The binder covers a largely helical surface of an anti-sigma factor antagonist from unclassified Ignavibacteriales, where a patch of hydrophobic and small residues is bordered by charged side chains. It is a 94-residue helical minibinder that lays its first two helices across this patch. All structures and effects on binding described here are computed estimates, untested by experiment.

Target sequence: MKFSSENREGMTIENVHLARATYNCAEEFKEILNKNITKNNFNFIVNLEECKYMDSTFLGALVSISKKLKELGGSLKIANLHSEALILFEITGMMRIFEVYKNVDEAVANFTNSVEK

Starting binder: SLLKIVLKILRELSEEAIDLIEDSDDVDDDDIDELFRFLQILFDILIYLLRSFSSDSGSDDDDEDEVEEILGEVNSVESEFRKAMKEIKKRLRR

Predicted structure:
Amino acid sequence: MKFSSENREGMTIENVHLARATYNCAEEFKEILNKNITKNNFNFIVNLEECKYMDSTFLGALVSISKKLKELGGSLKIANLHSEALILFEITGMMRIFEVYKNVDEAVANFTNSVEK
Amino acid sequence: SLLKIVLKILRELSEEAIDLIEDSDDVDDDDIDELFRFLQILFDILIYLLRSFSSDSGSDDDDEDEVEEILGEVNSVESEFRKAMKEIKKRLRR
């Protein structure tokens, strides 16, 4: 299983079970996320705990999804960014686009705090 | 150094892509995909250079030829990226 989805506290968590997230799976990932967008579910966390490497094409897919979610009033958060994938984000300046959290629990906590206030 | 040059160009082009994407509602997935394919080429070159620094093979007879070849590729990718940016901006004005 390349990807899995779960719901927590009004967010959809998309787990990337690939050590290398590349162009080969970018369209499949976009299709999965788009399918999970509903009227009440446009806040997503992409969990990269297992992902050591990401190519720029997959990163572009994340940018595209983030832009779409923002248009819907939602968000795309990144959790567990590490290894060469972290280097790609830092070099390209993607920290300007994405909220990056140490882990999924922190990303969920940030969302629930902002909704309650 | 060659590594520094590639890093600087990659950063500059990615920042330009980010600015375009954030400044325009009309940039679509195909536009983003096209720009990021060029960034991938630069990223691959950067990773190659970083791995070369982790080995003792940095004093080959062809080092000057390799540097010139890599710079040529980097400049070509930058030129193609800027051409793509120009075409996207042209379409967005329509």
């Amino acid at each position: 299983m390349k990807f899995s989805s779960e719901n927590r506290e009004g967010m959809t968590i998309e787990n990337v079970h690939l050590a290398r997230a590349t162009y080969n799976c970018a369209e499949e990932f976009k299709e999965i996320l788009n399918k999970n967008i509903t009227k009440n579910n446009f806040n997503f966390i992409v969990n990269l705990e297992e992902c050591k490497y990401m190519d720029s094409t997959f990163l572009g897919a994340l940018v595209s999804i983030s832009k779409k979610l923002k248009e819907l009033g939602g968000s795309l958060k990144i959790a567990n960014l590490h290894s060469e994938a972290l280097i790609l984000f830092e070099i390209t300046g993607m920290m300007r686009i994405f909220e990056v959290y140490k882990n999924v629990d922190e990303a969920v906590a940030n969302f629930t705090n902002s909704v309650e206030k | 150094s060659l590594l520094k040059i590639v890093l600087k160009i990659l950063r500059e082009l990615s920042e330009e892509a980010i600015d375009l994407i954030e400044d325009s509602d009309d940039v679509d997935d195909d536009d983003i995909d096209e720009l990021f394919r060029f960034l991938q080429i630069l990223f691959d070159i950067l990773i190659y250079l970083l791995r070369s620094f982790s080995s003792d093979s940095g004093s080959d007879d062809d080092d000057e030829d390799e540097v010139e070849e890599i710079l040529g590729e980097v400049n070509s990718v930058e030129s193609e990226f800027r051409k793509a940016m120009k075409e996207i901006k042209k379409r967005l004005r329509r």

Each variant is built on, and compared with, the baseline, meaning the best design so far. Changes always refer to binder residues, and because they come in pairs, their individual effects are usually uncertain.

## Variant 1: I47A and L50R

There is reason to expect that I47A with L50R makes binding stronger. Neither original helix 2 residue touches the target consistently, nor does Ala47. Arg50, however, forms a salt bridge with the target's Glu84, a plausible benefit of placing a long, positive side chain near an acidic rim. Both changes enter the baseline.

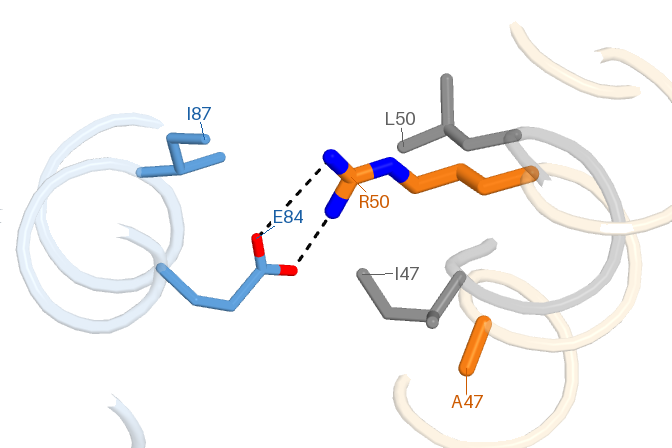
L50R and I47A near the target's Glu84 and Ile87, with old side chains gray, new ones orange and target residues blue. Here and below, any dashes link polar atoms that lie close in one sampled model; some don't hold up in repeat predictions, and the text doesn't count them.

## Variant 2: R11N and I32H

R11N with I32H is predicted to disfavor binding. In helix 1, Arg11 hydrogen-bonds to the target's Glu90 backbone and lies against Thr92 and Gly93, whereas the shorter Asn11 only grazes Ile91. In helix 2, His32 gives up isoleucine's contacts with the target's Gly60 and Ser64. The binder shifts, and the baseline stands.

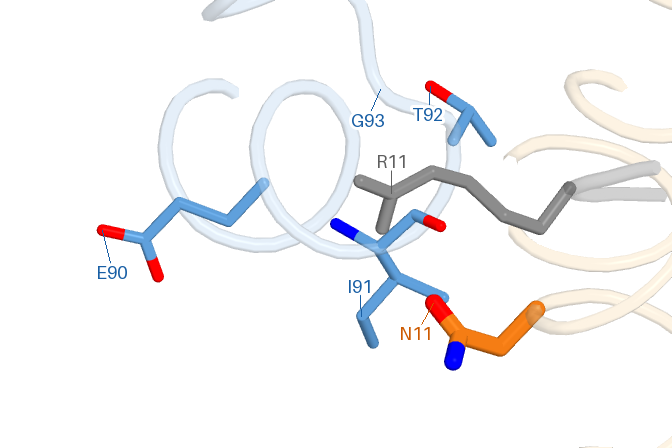
R11N beside the target's Glu90, Ile91, Thr92 and Gly93.

## Variant 3: I18Y and D19W

After I18Y and D19W in helix 1, the binder is expected to show about the baseline's affinity. Tyr18 keeps the target's Ile97 and trades Met94 for Val63, so an aromatic ring seems tolerated here. Trp19 loses aspartate's salt bridge to the target's Arg96, but the binder's Glu15 gains one, perhaps compensating. Neither change is kept.

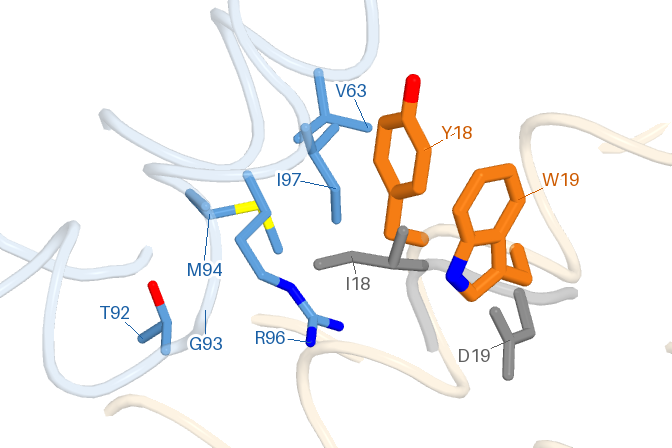
I18Y and D19W near the target's Val63, Met94, Arg96 and Ile97.

## Variant 4: S14I and F36N

Computed against the baseline, S14I with F36N is strongly negative for binding. Ser14 in helix 1 normally hydrogen-bonds to the target's Thr92 backbone, while Phe36 in helix 2 covers Ser56, Leu59, Gly60 and Met94. The variant has no reliable modeled placement. Isoleucine may crowd a tight spot, and small, polar asparagine probably leaves hydrophobic surface uncovered. The pair is discarded.

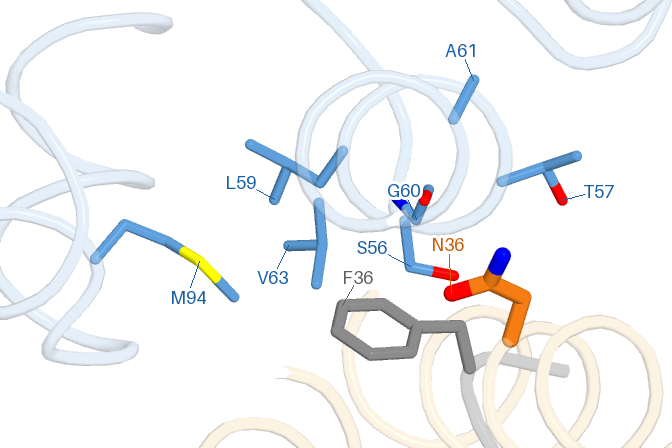
F36N, overlaid on the earlier design's pose, near the target's Ser56, Leu59, Gly60 and Met94.

## Variant 5: L10F and Q40M

Relative to the baseline, L10F with Q40M seems in the model to strongly disfavor complex formation. Leu10 in helix 1 rests on the target's Ile91 and Thr92, while Phe10 meets Thr92 and Met94. Met40 in helix 2 loses glutamine's hydrogen bonds to the target's Ser56 but reaches Leu59. The bulky ring may disturb the fit, though these contacts do not explain so large a drop. The baseline stays.

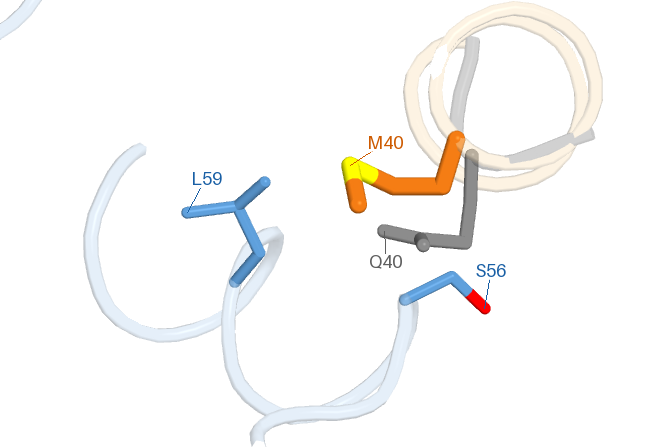
Q40M near the target's Ser56 and Leu59, with the old binder overlaid on the new pose.

## Variant 6: R11L and F36M

With R11L and F36M in place, the binder is predicted to fall far below the baseline. Leu11 touches the target's Ile91 but cannot make arginine's hydrogen bond to Glu90. Met36 retains the target's Leu59 and Met94 while losing Ser56 and Gly60, suggesting that a flexible chain covers this surface less well than a flat ring. Both are dropped.

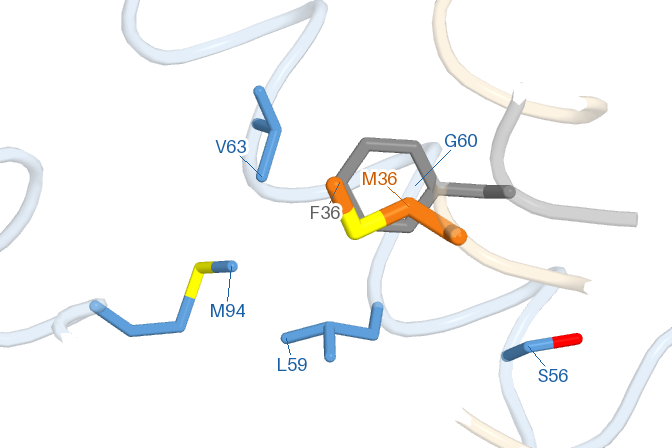
F36M against the target's Ser56, Leu59, Gly60 and Met94.

## Variant 7: I18S and L39P

I18S with L39P can be expected to make binding much weaker. Ile18 normally nestles against the target's Met94 and Ile97, while Leu39 only brushes Ser56. The modeled complex becomes too uncertain to read new contacts. Serine removes hydrophobic bulk and proline probably distorts helix 2, so either could be responsible. The baseline is unchanged.

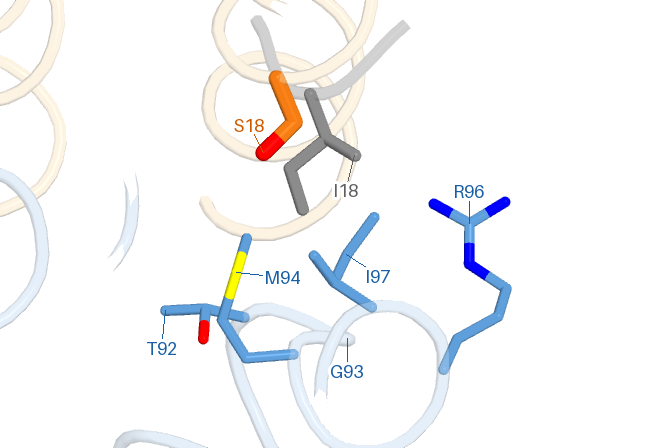
I18S near the target's Met94, Arg96 and Ile97.

## Variant 8: V27L and Q40N

V27L with Q40N is computed to disfavor binding. Loop position 27 skims the target's Lys67 with either side chain. The shorter Asn40 touches the target's Asp55 and keeps a hydrogen bond to the Ser56 backbone, but loses glutamine's other bonds to that serine. It may lack the reach to fill this site well. Neither change is retained.

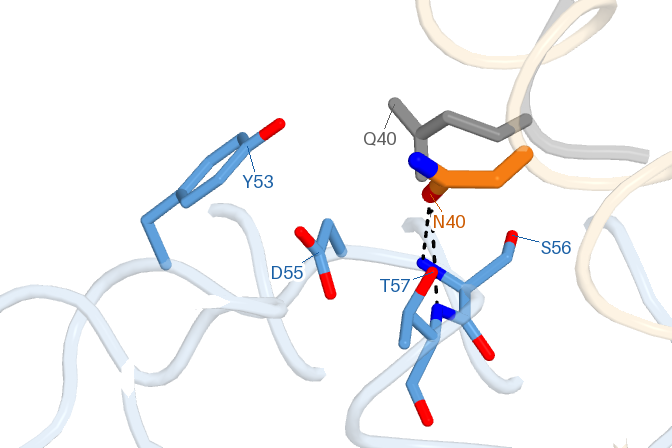
Q40N beside the target's Asp55 and Ser56.

## Variant 9: R11L and I21L

After R11L and I21L, the binder is predicted to show a large loss in affinity relative to the baseline. Leu11 again exchanges arginine's contacts with the target's Glu90, Thr92 and Gly93 for Ile91. In helix 1, Leu21 keeps the target's Val63 but loses isoleucine's packing and backbone hydrogen bond with Lys67. The recurrence casts suspicion on R11L without isolating it, and the pair is discarded.

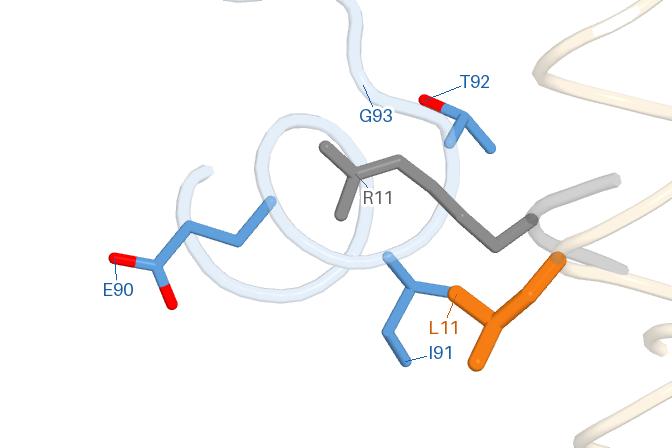
R11L beside the target's Glu90, Ile91, Thr92 and Gly93.

## Variant 10: E22V and I32S

Computed against the baseline, E22V with I32S is essentially flat for binding. Position 22 in helix 1 stays on the fringe of the interface, while Ser32 leaves the target's Gly60 and Ser64 and merely grazes Lys67. The binder shifts, and new salt bridges from its Asp23 and Asp33 to the target's Arg96 and Lys67 may offset the lost packing. The baseline stands.

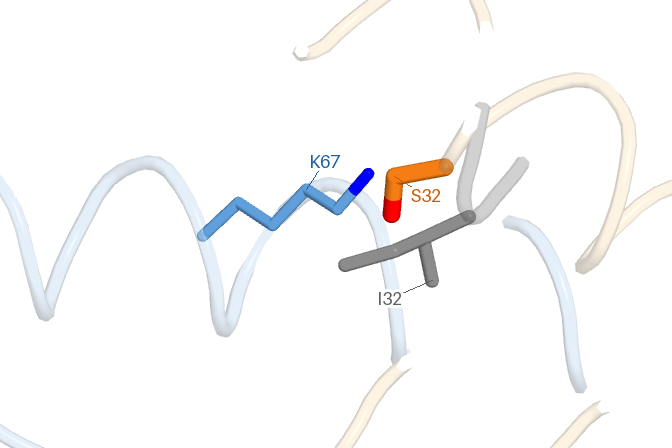
I32S near the target's Lys67, with the old binder overlaid on the new pose.

## Variant 11: D19Y and R50Y

Relative to the baseline, D19Y with R50Y seems in the model to disfavor complex formation. Tyr19 gives up the salt bridge to the target's Arg96 and finds no lasting partner. Tyr50 lies against the target's Glu84 and Ile87 but cannot pair charges. Since losing Asp19 is tolerated in variant 3, losing Arg50 is the likelier cost. Both are dropped.

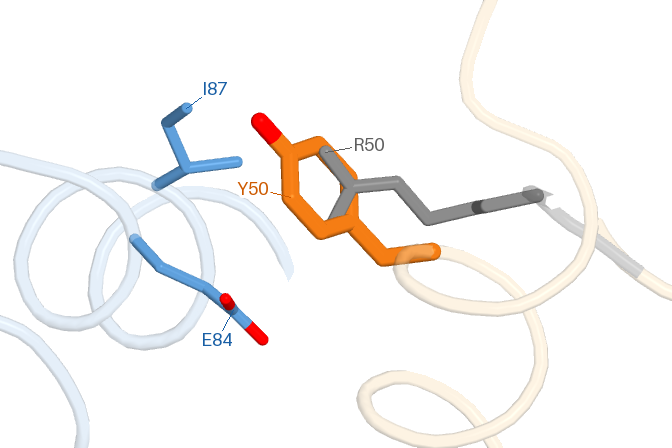
R50Y near the target's Glu84 and Ile87.

## Variant 12: R11L and E15Y

With R11L and E15Y in place, the binder is expected to underperform the baseline by a wide margin. Arg11's hydrogen bond to the target's Glu90 becomes impossible, and a bulky ring replaces Glu15, which lightly touches the target's Thr92, Gly93 and Arg96. No dependable arrangement emerges, so the cause is uncertain, although R11L recurs. The baseline stays.

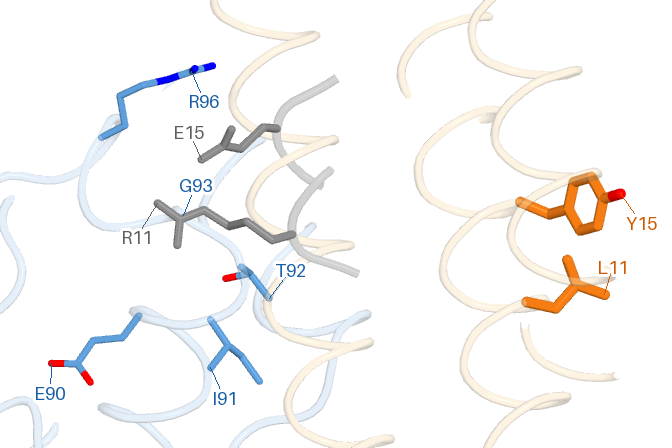
R11L and E15Y, overlaid on the earlier design's pose, near the target's Glu90, Thr92, Gly93 and Arg96.

## Variant 13: I18M and D33A

There is reason to expect that I18M with D33A strengthens binding. Met18 keeps the target's Met94 and Ile97, and its longer chain also reaches Val63. In helix 2, Ala33 makes no steady contact but removes a negative charge near the target's Glu27. Fuller packing and less repulsion may both help, even though the binder's Asp19 loses its salt bridge. This variant becomes the baseline.

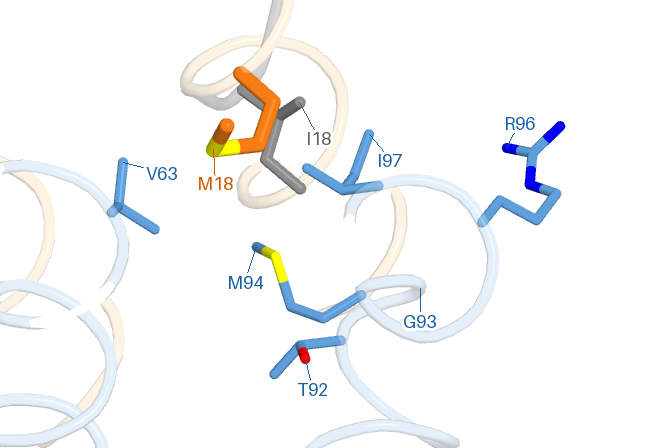
I18M among the target's Val63, Met94 and Ile97.

## Variant 14: S24E and D25H

S24E with D25H, both in the loop after helix 1, is predicted to have little influence on binding. Glu24 preserves serine's hydrogen bond to the target's Lys67, which uses the binder's backbone. His25 removes a negative charge near the target's Glu71 but makes only glancing contacts, so that repulsion may matter little. Neither change is kept.

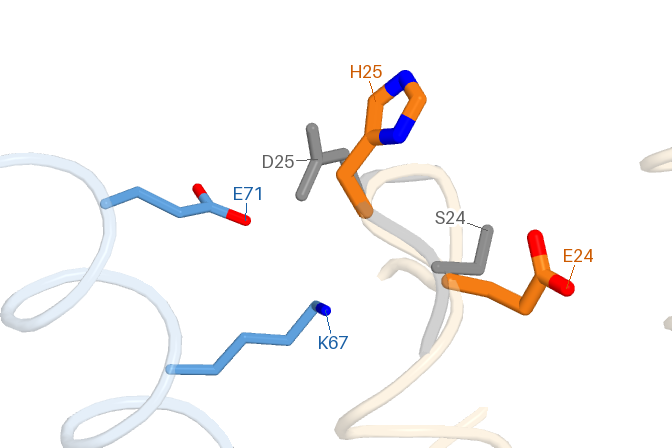
D25H and S24E near the target's Lys67 and Glu71.

## Variant 15: E15K and L39K

After E15K and L39K, the binder is expected to lose much of the baseline's affinity. Glu15 and Leu39 only brush the target's Arg96 and Ser56, respectively, yet the variant cannot be placed with confidence. Lys15 may repel that arginine, and Lys39 may bury a charge near the hydrophobic patch. The pair is discarded.

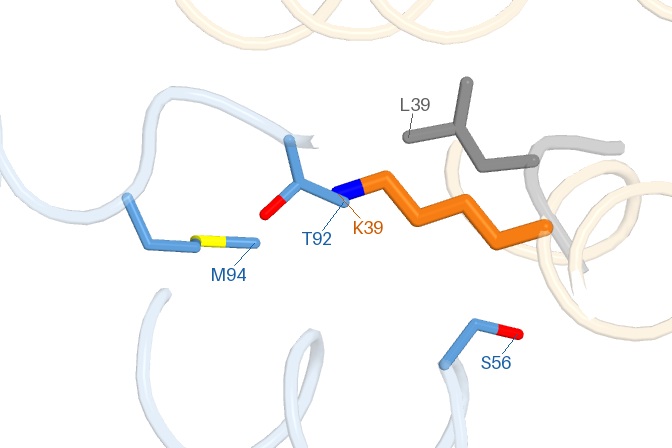
L39K near the target's Ser56, Thr92 and Met94.

## Variant 16: F43L and L46D

Computed against the baseline, F43L with L46D in helix 2 is negative for binding. Phe43 spans the target's Tyr53, Leu88 and Ile91, whereas Leu43 reaches only Leu88. Position 46 still skims the target's Ile91, now with a charge poorly suited to that neighbor. The binder's Arg50 also loses its salt bridge. The baseline stands.

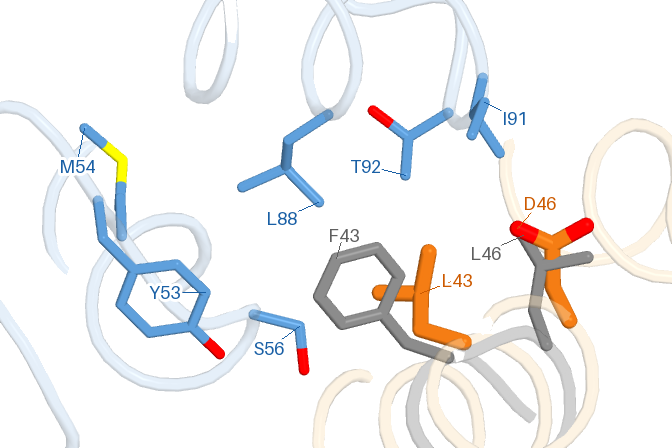
F43L and L46D near the target's Tyr53, Leu88 and Ile91.

## Variant 17: M18V and F43Y

Relative to the baseline, M18V with F43Y is predicted to disfavor complex formation. The shorter Val18 holds the target's Met94 and Ile97 but loses Val63. Tyr43 retains only the target's Leu88, perhaps because its hydroxyl prevents the ring from sitting as phenylalanine does. Both are dropped.

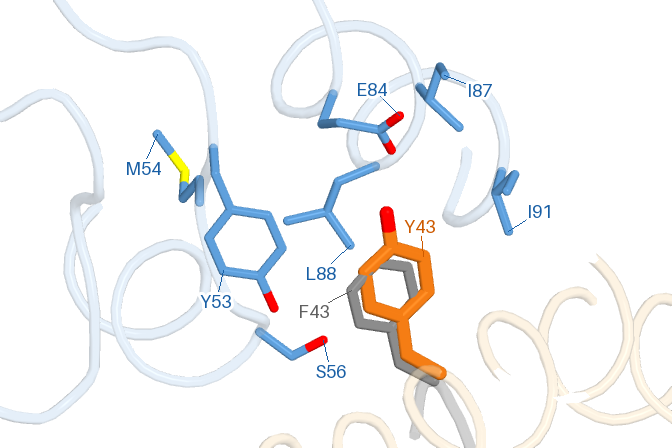
F43Y near the target's Tyr53, Leu88 and Ile91.

## Variant 18: S24D and Q40L

With S24D and Q40L in place, the binder appears in the model to outbind the baseline. Asp24 keeps the backbone hydrogen bond to the target's Lys67. Leu40 gives up glutamine's hydrogen bonds, but still touches the target's Asp55 and Ser56 and adds Leu59 and Leu88. This hydrophobic fit may outweigh the lost bonds, including those from the binder's Arg11 and Ser14, and its Asp19 regains the target's Arg96. Both changes enter the baseline.

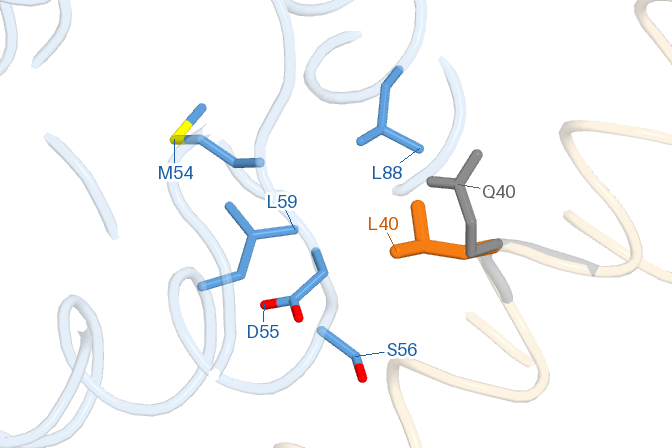
Q40L among the target's Asp55, Ser56, Leu59 and Leu88, with the old binder overlaid on the new pose.

## Variant 19: L7A and N75R

L7A with N75R can be expected to weaken binding greatly. Leu7 in helix 1 rests on the target's Ile91, while Asn75 in helix 3 has no consistent target contact. The variant has no trustworthy modeled placement. Alanine is probably too short to cover Ile91, though either change could also disturb the binder's fold. The baseline stays.

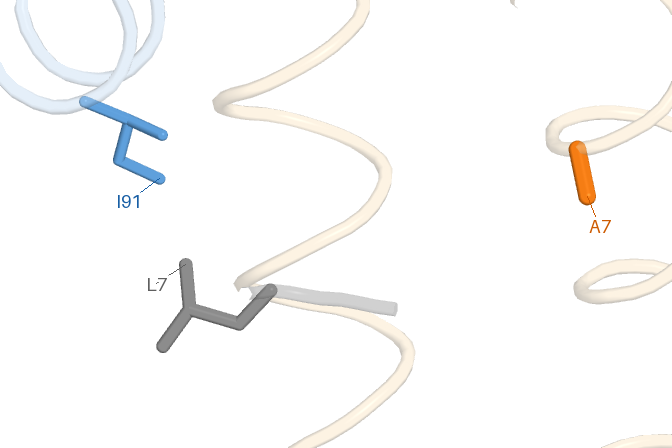
L7A, overlaid on the earlier design's pose, near the target's Ile91.

## What the target wants

The best design is variant 18, carrying I18M, S24D, D33A, Q40L, I47A and L50R. Its modeled interface is confident, and it is predicted to bind far better than the starting binder.

Final binder: SLLKIVLKILRELSEEAMDLIEDDDDVDDDDIAELFRFLLILFDILAYLRRSFSSDSGSDDDDEDEVEEILGEVNSVESEFRKAMKEIKKRLRR

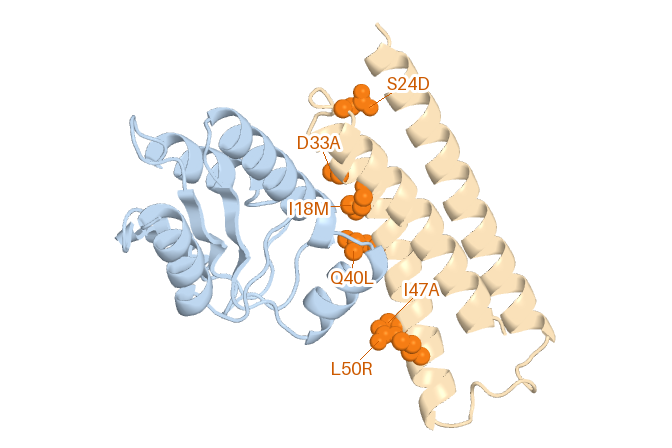
The final complex, with the target pale blue, the binder pale orange and side chains that differ from the start as orange spheres.

The predictions favor well-fitted hydrophobic side chains at the center. On binder helix 2, Phe36, Leu40 and Phe43 together cover the target's Ser56, Leu59, Val63, Ile87, Leu88 and Met94. On helix 1, Leu7 and Leu10 cover the target's Ile91, small Ser14 sits against Thr92, long Met18 reaches Met94 and Ile97, and Ile21 meets Val63.

At the rim they favor complementary charge: binder Arg50 opposite the target's Glu84, acidic residues at 19 and 22 near Arg96, and a neutral residue at 33 near Glu27. Arg11 is worth retaining, since every variant replacing it is predicted to bind less well, although its hydrogen bond seems dispensable.

With the caveat that no change is tested alone, the predictions argue against short side chains at binder positions 7 and 18, bulkier ones at 10 and 14, replacing either Phe36 or Phe43, and proline or lysine at 39. Hydrophobicity alone is no guarantee: at position 40, leucine belongs to the best design while methionine accompanies a large predicted loss.